Researcher: The target is a DUF429 domain-containing protein from Gemmatimonadetes, possibly a single domain of it, and the binder is a nanobody.

Target sequence: MHDGRRFVAGIDGCKRGWVVVLLELDPDRNLADESWRVVPSFEYVLRLPEEPRFLGVDLPIGLPNVAVPGGRTCDREARRLLGRKRGSSVFAPPVRAVLSADSYTKALALNRASSRHAIGLSRQVYNLVPKLREVHDTMTPILQGRVREVHPELSFMTMNGDRPLAHSKRTAAGKAQRLALLEHHFCRLAEALDWVRSEPAGEDDVIDAYAAAWSAWRMARGRAHYIPEQLQMDSRGLRMGIWY

Starting design: QVQLQESGGGLVQAGGSLRLSCAASGSDFTIIVAGWYRQAPGKEREFVAGISNNGQTFYADSVKGRFTISRDNAKNTVYLQMNSLKPEDTAVYYCAVEAASSSSTGRSWADSYEYWGQGTQVTVSS

Co-folded model of the target and the binder:
Amino acid sequence: MHDGRRFVAGIDGCKRGWVVVLLELDPDRNLADESWRVVPSFEYVLRLPEEPRFLGVDLPIGLPNVAVPGGRTCDREARRLLGRKRGSSVFAPPVRAVLSADSYTKALALNRASSRHAIGLSRQVYNLVPKLREVHDTMTPILQGRVREVHPELSFMTMNGDRPLAHSKRTAAGKAQRLALLEHHFCRLAEALDWVRSEPAGEDDVIDAYAAAWSAWRMARGRAHYIPEQLQMDSRGLRMGIWY
Amino acid sequence: QVQLQESGGGLVQAGGSLRLSCAASGSDFTIIVAGWYRQAPGKEREFVAGISNNGQTFYADSVKGRFTISRDNAKNTVYLQMNSLKPEDTAVYYCAVEAASSSSTGRSWADSYEYWGQGTQVTVSS
Repeated sequence: MHDGRRFVAGIDGCKRGWVVVLLELDPDRNLADESWRVVPSFEYVLRLPEEPRFLGVDLPIGLPNVAVPGGRTCDREARRLLGRKRGSSVFAPPVRAVLSADSYTKALALNRASSRHAIGLSRQVYNLVPKLREVHDTMTPILQGRVREVHPELSFMTMNGDRPLAHSKRTAAGKAQRLALLEHHFCRLAEALDWVRSEPAGEDDVIDAYAAAWSAWRMARGRAHYIPEQLQMDSRGLRMGIWY
Repeated sequence: QVQLQESGGGLVQAGGSLRLSCAASGSDFTIIVAGWYRQAPGKEREFVAGISNNGQTFYADSVKGRFTISRDNAKNTVYLQMNSLKPEDTAVYYCAVEAASSSSTGRSWADSYEYWGQGTQVTVSS
């Protein structure tokens, strides 16, 4: 009865929740429709009524107990693939213990104490902690069959013939590059960008969620890539890897 | 398709032991990760224990040291040995597996799917 319709989703964090881009697929996995919403928490992402087969989430899933230079193996691999200019978009996530921190000072201390390398963490990474906590309070190994980490810069690189984009998404030129790549695949992007103006989210959140959705669509078509080559797991059995 | 059949639940006194089994059946599949989850009345389903295809095991803090997960790959069966049971362990226990076609190589788990058992009741009396 429902075999003719399937959904995939791209998920990106925003100020007051999560931007969700939903792609409806026909039985041949071609794009049938696009929709979007903001939901207040990751719990709502997991309970989307469309029941997406794959959710591409633009956030680290799986956290190390010990900080090492460069982060998780998948982070180092992603940075290598993206090269000098785009590799800076790949941040090492904090160690799991940081999720219990109630201040940047405590978070920094916990991350440093996790190894003899005394590796700190940036304010930018610390600002992700509320979202990381939401994800890691609910993720289990079995959910990773459908809830999968993606990185929009790897998604865009893949859209761009395996060539990392030249400009940062924070520049007008970089935004234009990303929009042009998305417009090649999607018909309703302009509508989504209009919609987000009345939401507690930005255009860059929609752009990243669309890139994540595109990678989830590749998962449904059996074409997605995964790094690192050798599977790595955190202490809770969560696989530490990135799909694109 | 993969079907899961759970067994081994029942009533036990506090301090006692139970062993749950989860037999996976179907054609041409490989279990990537398997686990046990539990849900008490009025509560959210929670992770209990998991085991990966390389034999690495993972436990919720509330059961660590008391429960042991294991698997028999030849039988496609996953076990949960539950020792030193407490009344708060009372719940419906669900087996879940992520499985993929066994004809796969390398990234075969890219097309894996999530399967759940029907649940088995564990009741620990005080």

Where is the site?

Modeller: It spans the target's helical Pro141 and Ile142, strand residues Arg148, Tyr226 and Trp243, and loops carrying Arg53 and Leu231 to Arg239. Numbering is sequential along each chain, not an antibody scheme. All structures and binding effects here come from computation, not measurement.

Researcher: Weaker or stronger: the binder with serine in place of Ala96 and leucine in place of Val97?

Modeller: Much weaker, by prediction. In CDR3, Ala96 rests against the target's Ile142, which Val97 only grazes. The mutant has no reliable placement. A hydroxyl may suit that greasy contact poorly, though either replacement could be responsible.

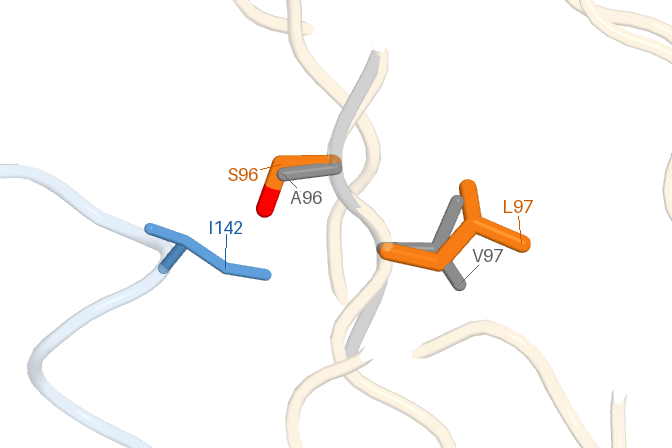
Serine in place of Ala96 and leucine in place of Val97, overlaid on the earlier pose near Ile142, with old side chains gray, new ones orange and target residues blue. Throughout, dashed lines are the polar contacts of just the one model drawn; the text counts only contacts that most of the models share.

Researcher: Would a mutant with asparagine in place of Arg107 and histidine in place of Ala110 beat the running best?

Modeller: Most likely, yes, and both carry forward. Asn107 gives up arginine's hold on the target's Tyr226. His110 keeps alanine's backbone hydrogen bond to the target's Arg148 and its packing against Trp243, while the binder's Asp111 gains a salt bridge to Arg53. Shedding positive charge may help at this arginine-rich site.

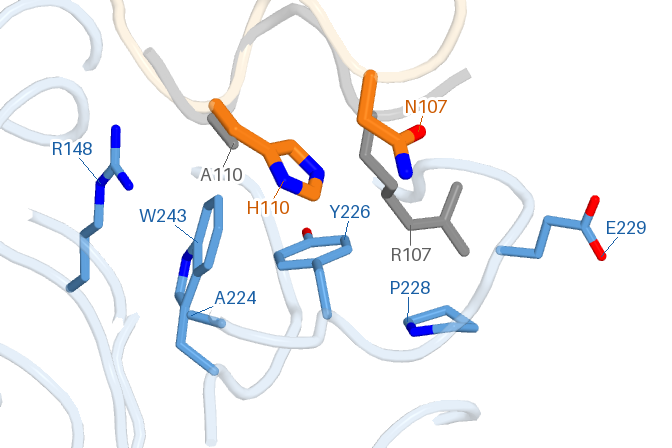
Asparagine in place of Arg107 and histidine in place of Ala110, with target Arg148, Tyr226 and Trp243.

Researcher: What do leucine in place of Val33 and isoleucine in place of Ser112 do to the complex's strength?

Modeller: They are predicted to weaken it greatly. Val33, in CDR1, lies against the target's Pro141, and Ser112's backbone hydrogen-bonds to the target's Arg53. No dependable arrangement emerges afterwards; either larger side chain might crowd its surroundings.

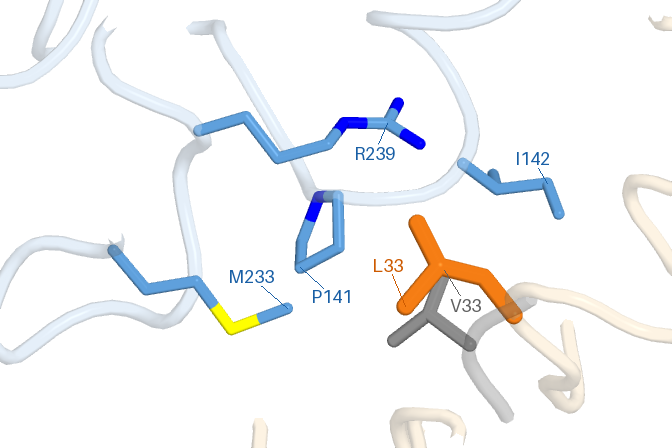
Leucine in place of Val33, with target Pro141, Ile142, Met233 and Arg239.

Researcher: Would the binder bind better or worse with isoleucine in place of Val33 and leucine in place of Tyr113?

Modeller: Better, in the prediction, so both stay. Ile33 still meets the target's Pro141, adding a carbon while keeping valine's branching near the backbone. Leu113 only brushes the target's Arg53, where tyrosine packed, and the binder's Glu98 leaves Gly145. These contacts don't explain the gain.

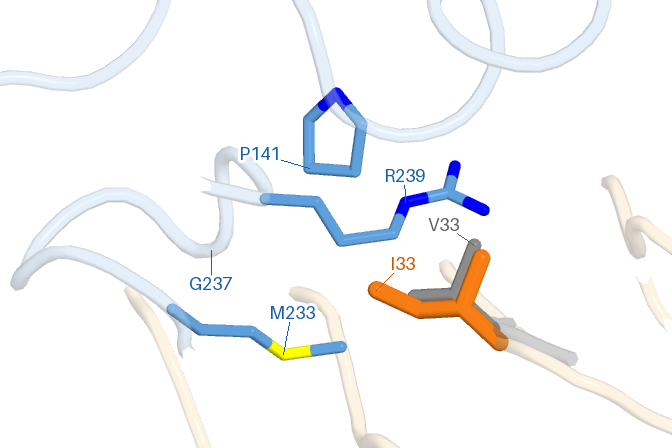
Isoleucine in place of Val33, with target Pro141, Met233 and Arg239.

Researcher: With threonine in place of Ile32 and leucine in place of Ile33, where does the mutant land relative to the running best?

Modeller: Far below it, as modelled, with its position uncertain. Ile32 skims the target's Arg239, and Ile33 packs against Pro141. Both mutants carrying Leu33 fare badly, hinting that branching matters, though each has another replacement.

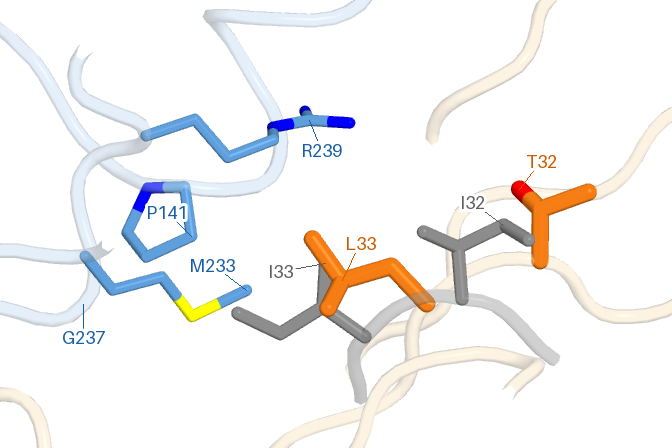
Threonine in place of Ile32 and leucine in place of Ile33, with target Pro141 and Arg239.

Researcher: Weaker or stronger: glutamate in place of Asp111 and glutamine in place of Glu114?

Modeller: Predicted to be far weaker. Asp111's now marginal contact with the target's Arg53 fades with glutamate. Gln114 stays against the target's Ile142 and hydrogen-bonds to its backbone, but loses the salt bridge to Arg146. Removing negative charge beside an arginine may be costly.

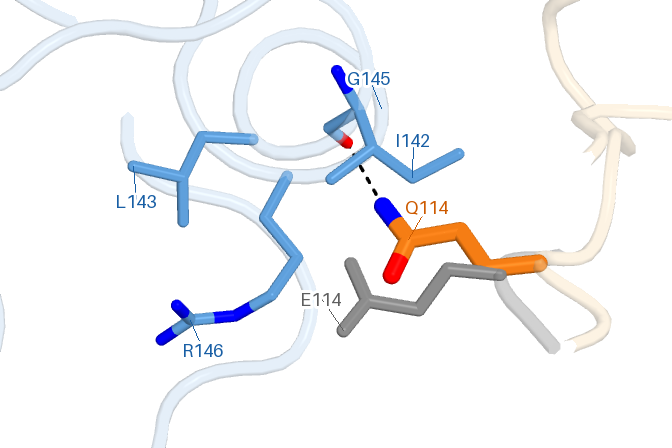
Glutamine in place of Glu114, with target Ile142 and Arg146.

Researcher: Would leucine in place of Phe58 and valine in place of Ala96 beat the running best?

Modeller: Probably not; the mutant is expected to fall far short and has no convincing placement. Phe58, in CDR2, covers the target's Met233 and Ser235 to Gly237. Leucine lacks that flat face, and valine may be too bulky against the target's Ile142.

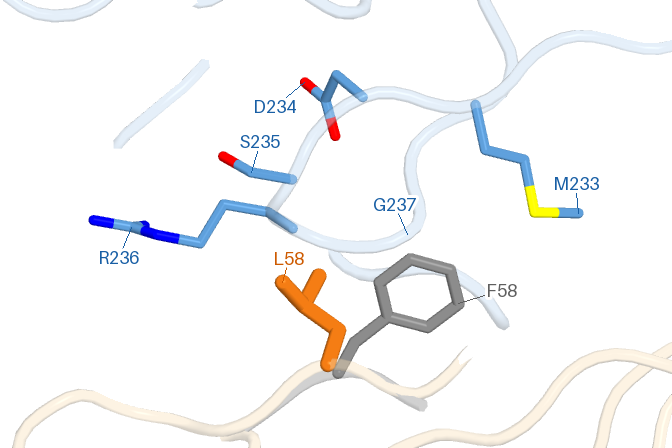
Leucine in place of Phe58, overlaid on the earlier pose beside target Met233 to Gly237.

Researcher: What do glycine in place of Phe58 and glutamate in place of Leu113 do to the complex?

Modeller: They strengthen it, by prediction, giving a new running best. Gly58 only skims the loop that phenylalanine covered, and Glu113, like leucine, hardly reaches the target's Arg53. Elsewhere, the binder's Ile33 trades Pro141 for Arg239, Phe47 gains Arg236, and Asn54 hydrogen-bonds to Leu231's backbone, although Glu114 loses its bridge to Arg146. Removing the ring may let the target loop settle closer, and the added negative charge may also help.

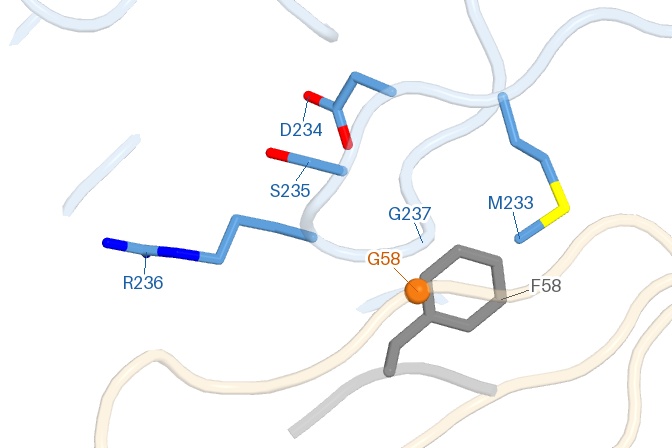
Glycine in place of Phe58, with target Met233 to Gly237.

Researcher: Better or worse binding with aspartate in place of Asn53 and tyrosine in place of Trp109?

Modeller: Neither, it should be similar, so the running best stands. The binder's residue 53 grazes the target's Leu231 either way. Tyr109 keeps tryptophan's packing against the target's Trp243, loses Tyr226 and Arg148, and hydrogen-bonds to Arg239. The binder's Asn107 gains a backbone partner in Pro228, while Asn54 and Gln56 lose loop contacts. The exchanges seem to cancel.

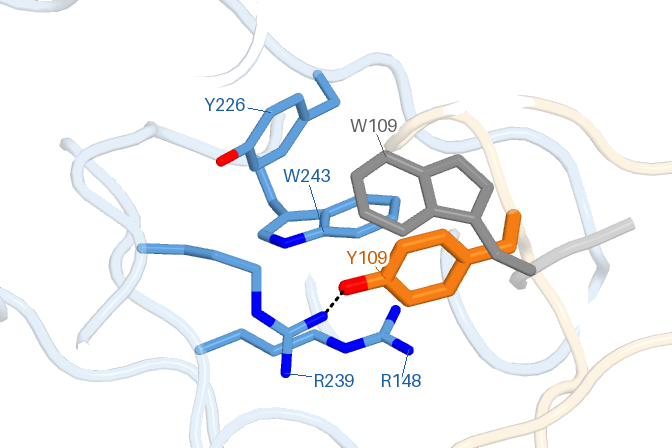
Tyrosine in place of Trp109, with target Arg148, Tyr226, Arg239 and Trp243.

Researcher: Where does the mutant with leucine in place of both Ile32 and Tyr59 land?

Modeller: Far below the running best, as computed. Leu32 loses a faint contact with the target's Arg239, while Leu59 retains tyrosine's backbone-to-backbone hydrogen bond with Ser235. So little changes that the cause may lie within the nanobody.

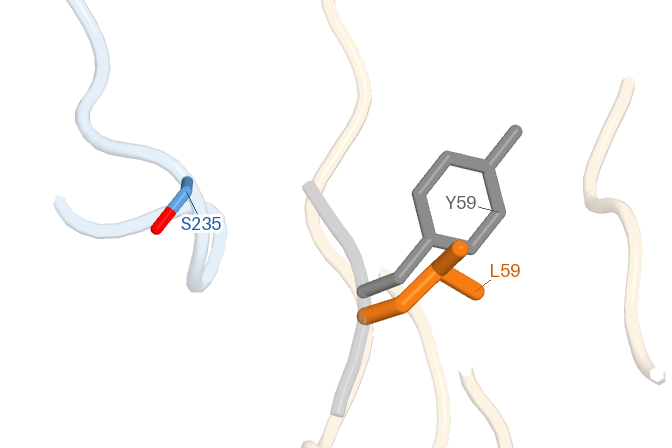
Leucine in place of Tyr59, with target Ser235.

Researcher: Weaker or stronger: phenylalanine in place of Ile33 and glycine in place of His110?

Modeller: Much weaker, in the prediction, with no settled arrangement. Ile33 now sits against the target's Met233 and Arg239, where a ring may not fit. His110 nestles against the target's Gly222, Ala224 and Trp243 and hydrogen-bonds to Ala224's backbone; glycine removes that side chain and may loosen CDR3.

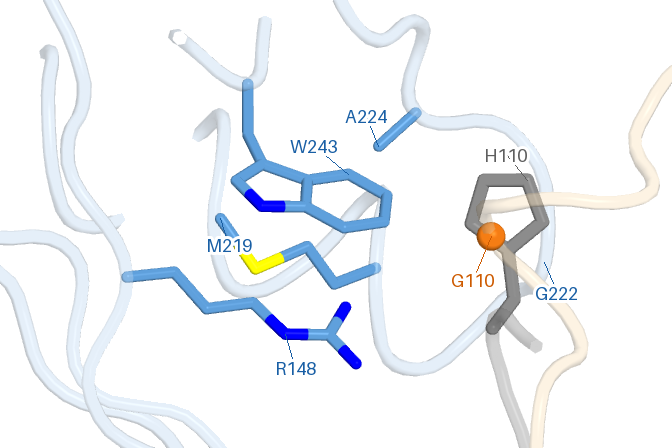
Glycine in place of His110, with target Gly222, Ala224 and Trp243.

Researcher: Would lysine in place of Asn54 and aspartate in place of Ser112 beat the running best?

Modeller: Probably not; predicted binding falls far short. Lys54 loses the hydrogen bond to the target's Leu231 and merely brushes Gln230, while Asp112 loses serine's backbone bond to Arg53. The binder's Trp109 leaves Tyr226 and Trp243 for Arg6, Leu25 and Arg29, suggesting the whole nanobody shifts.

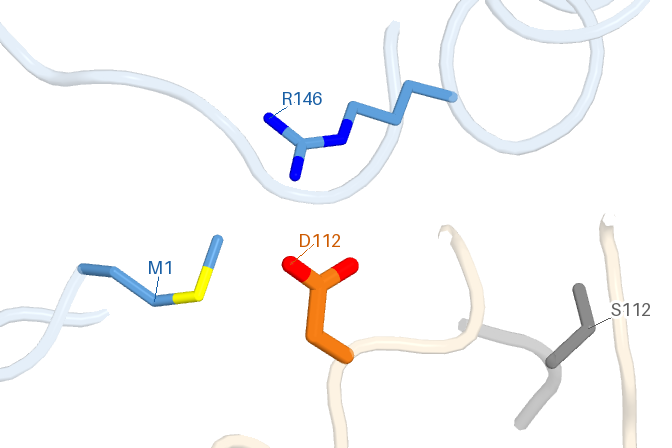
Aspartate in place of Ser112, with the old binder overlaid on the new pose, near target Met1 and Arg146.

Researcher: What do phenylalanine in place of Ile33 and alanine in place of His110 do to the complex?

Modeller: They weaken it sharply, as modelled, leaving its geometry unclear. Alanine cannot make histidine's side-chain hydrogen bond, but the starting design accommodates it. That points suspicion at Phe33 crowding the target's Met233 and Arg239, without proving it.

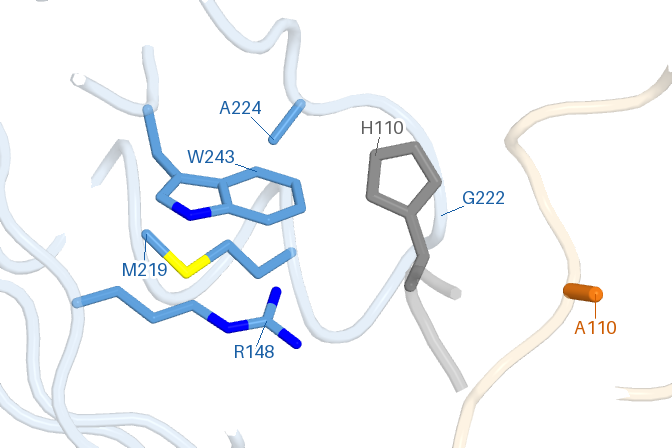
Alanine in place of His110, overlaid on the earlier pose near target Gly222, Ala224 and Trp243.

Researcher: Better or worse binding with leucine in place of Gly58 and asparagine in place of Ser112?

Modeller: Much worse, by prediction, and no trustworthy placement appears. Gly58 lies close to the target's Met233 loop, and Ser112's backbone holds Arg53. Either could be disturbed, and size alone cannot explain position 58, since earlier designs tolerate phenylalanine.

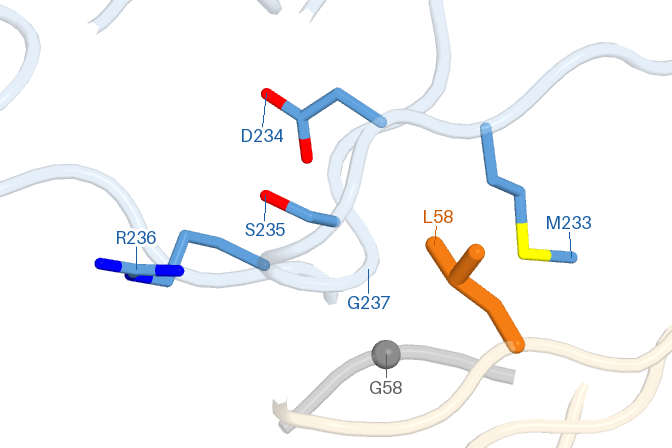
Leucine in place of Gly58, with target Met233 to Gly237.

Researcher: Where does the mutant with asparagine in place of Gly58 and leucine in place of His110 land?

Modeller: Far below the running best in predicted binding, with no clear docking position. Asparagine may disturb the fit against the target's Met233 loop, and leucine's side chain cannot hydrogen-bond to Ala224.

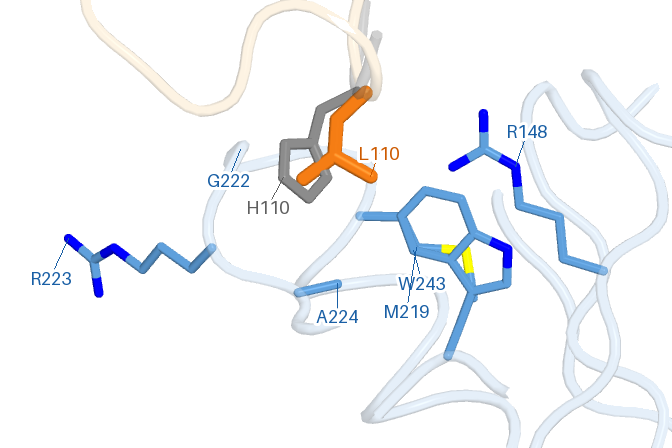
Leucine in place of His110, with target Gly222, Ala224 and Trp243.

Researcher: Which design is best overall?

Modeller: The one carrying Ile33, Gly58, Asn107, His110 and Glu113. It is predicted to bind far better than the start, with a confidently modelled interface.

Final design: QVQLQESGGGLVQAGGSLRLSCAASGSDFTIIIAGWYRQAPGKEREFVAGISNNGQTGYADSVKGRFTISRDNAKNTVYLQMNSLKPEDTAVYYCAVEAASSSSTGNSWHDSEEYWGQGTQVTVSS

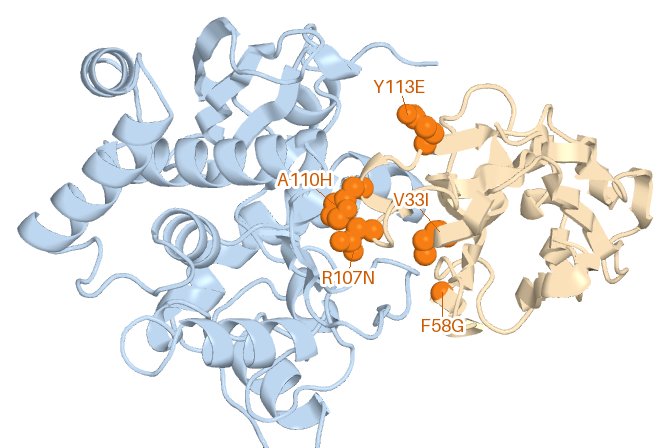
The final complex, target pale blue and binder pale orange, with side chains that differ from the start as orange spheres.

Researcher: What does this target want from a binder?

Modeller: The predictions favor nonpolar packing around its Pro141 and Ile142, from the binder's Tyr37, Phe47, Trp116 and small Ala96. Its Trp243 patch suits an aromatic residue at binder position 109 and histidine at 110. Its loop from Leu231 to Arg239 takes hydrogen bonds from Asn54, Gln56 and Tyr59's backbone, with isoleucine at 33 and glycine at 58 alongside. Its Arg236 and Arg239 pair with the binder's acidic Asp61 and Glu98, and its Arg53 with Ser112's backbone.

The predictions discourage leucine or phenylalanine at binder position 33, leucine or asparagine at 58, and replacing Ile32, Ala96, His110, Ser112 or Glu114. Every mutant pairs two replacements, so these preferences remain inferences.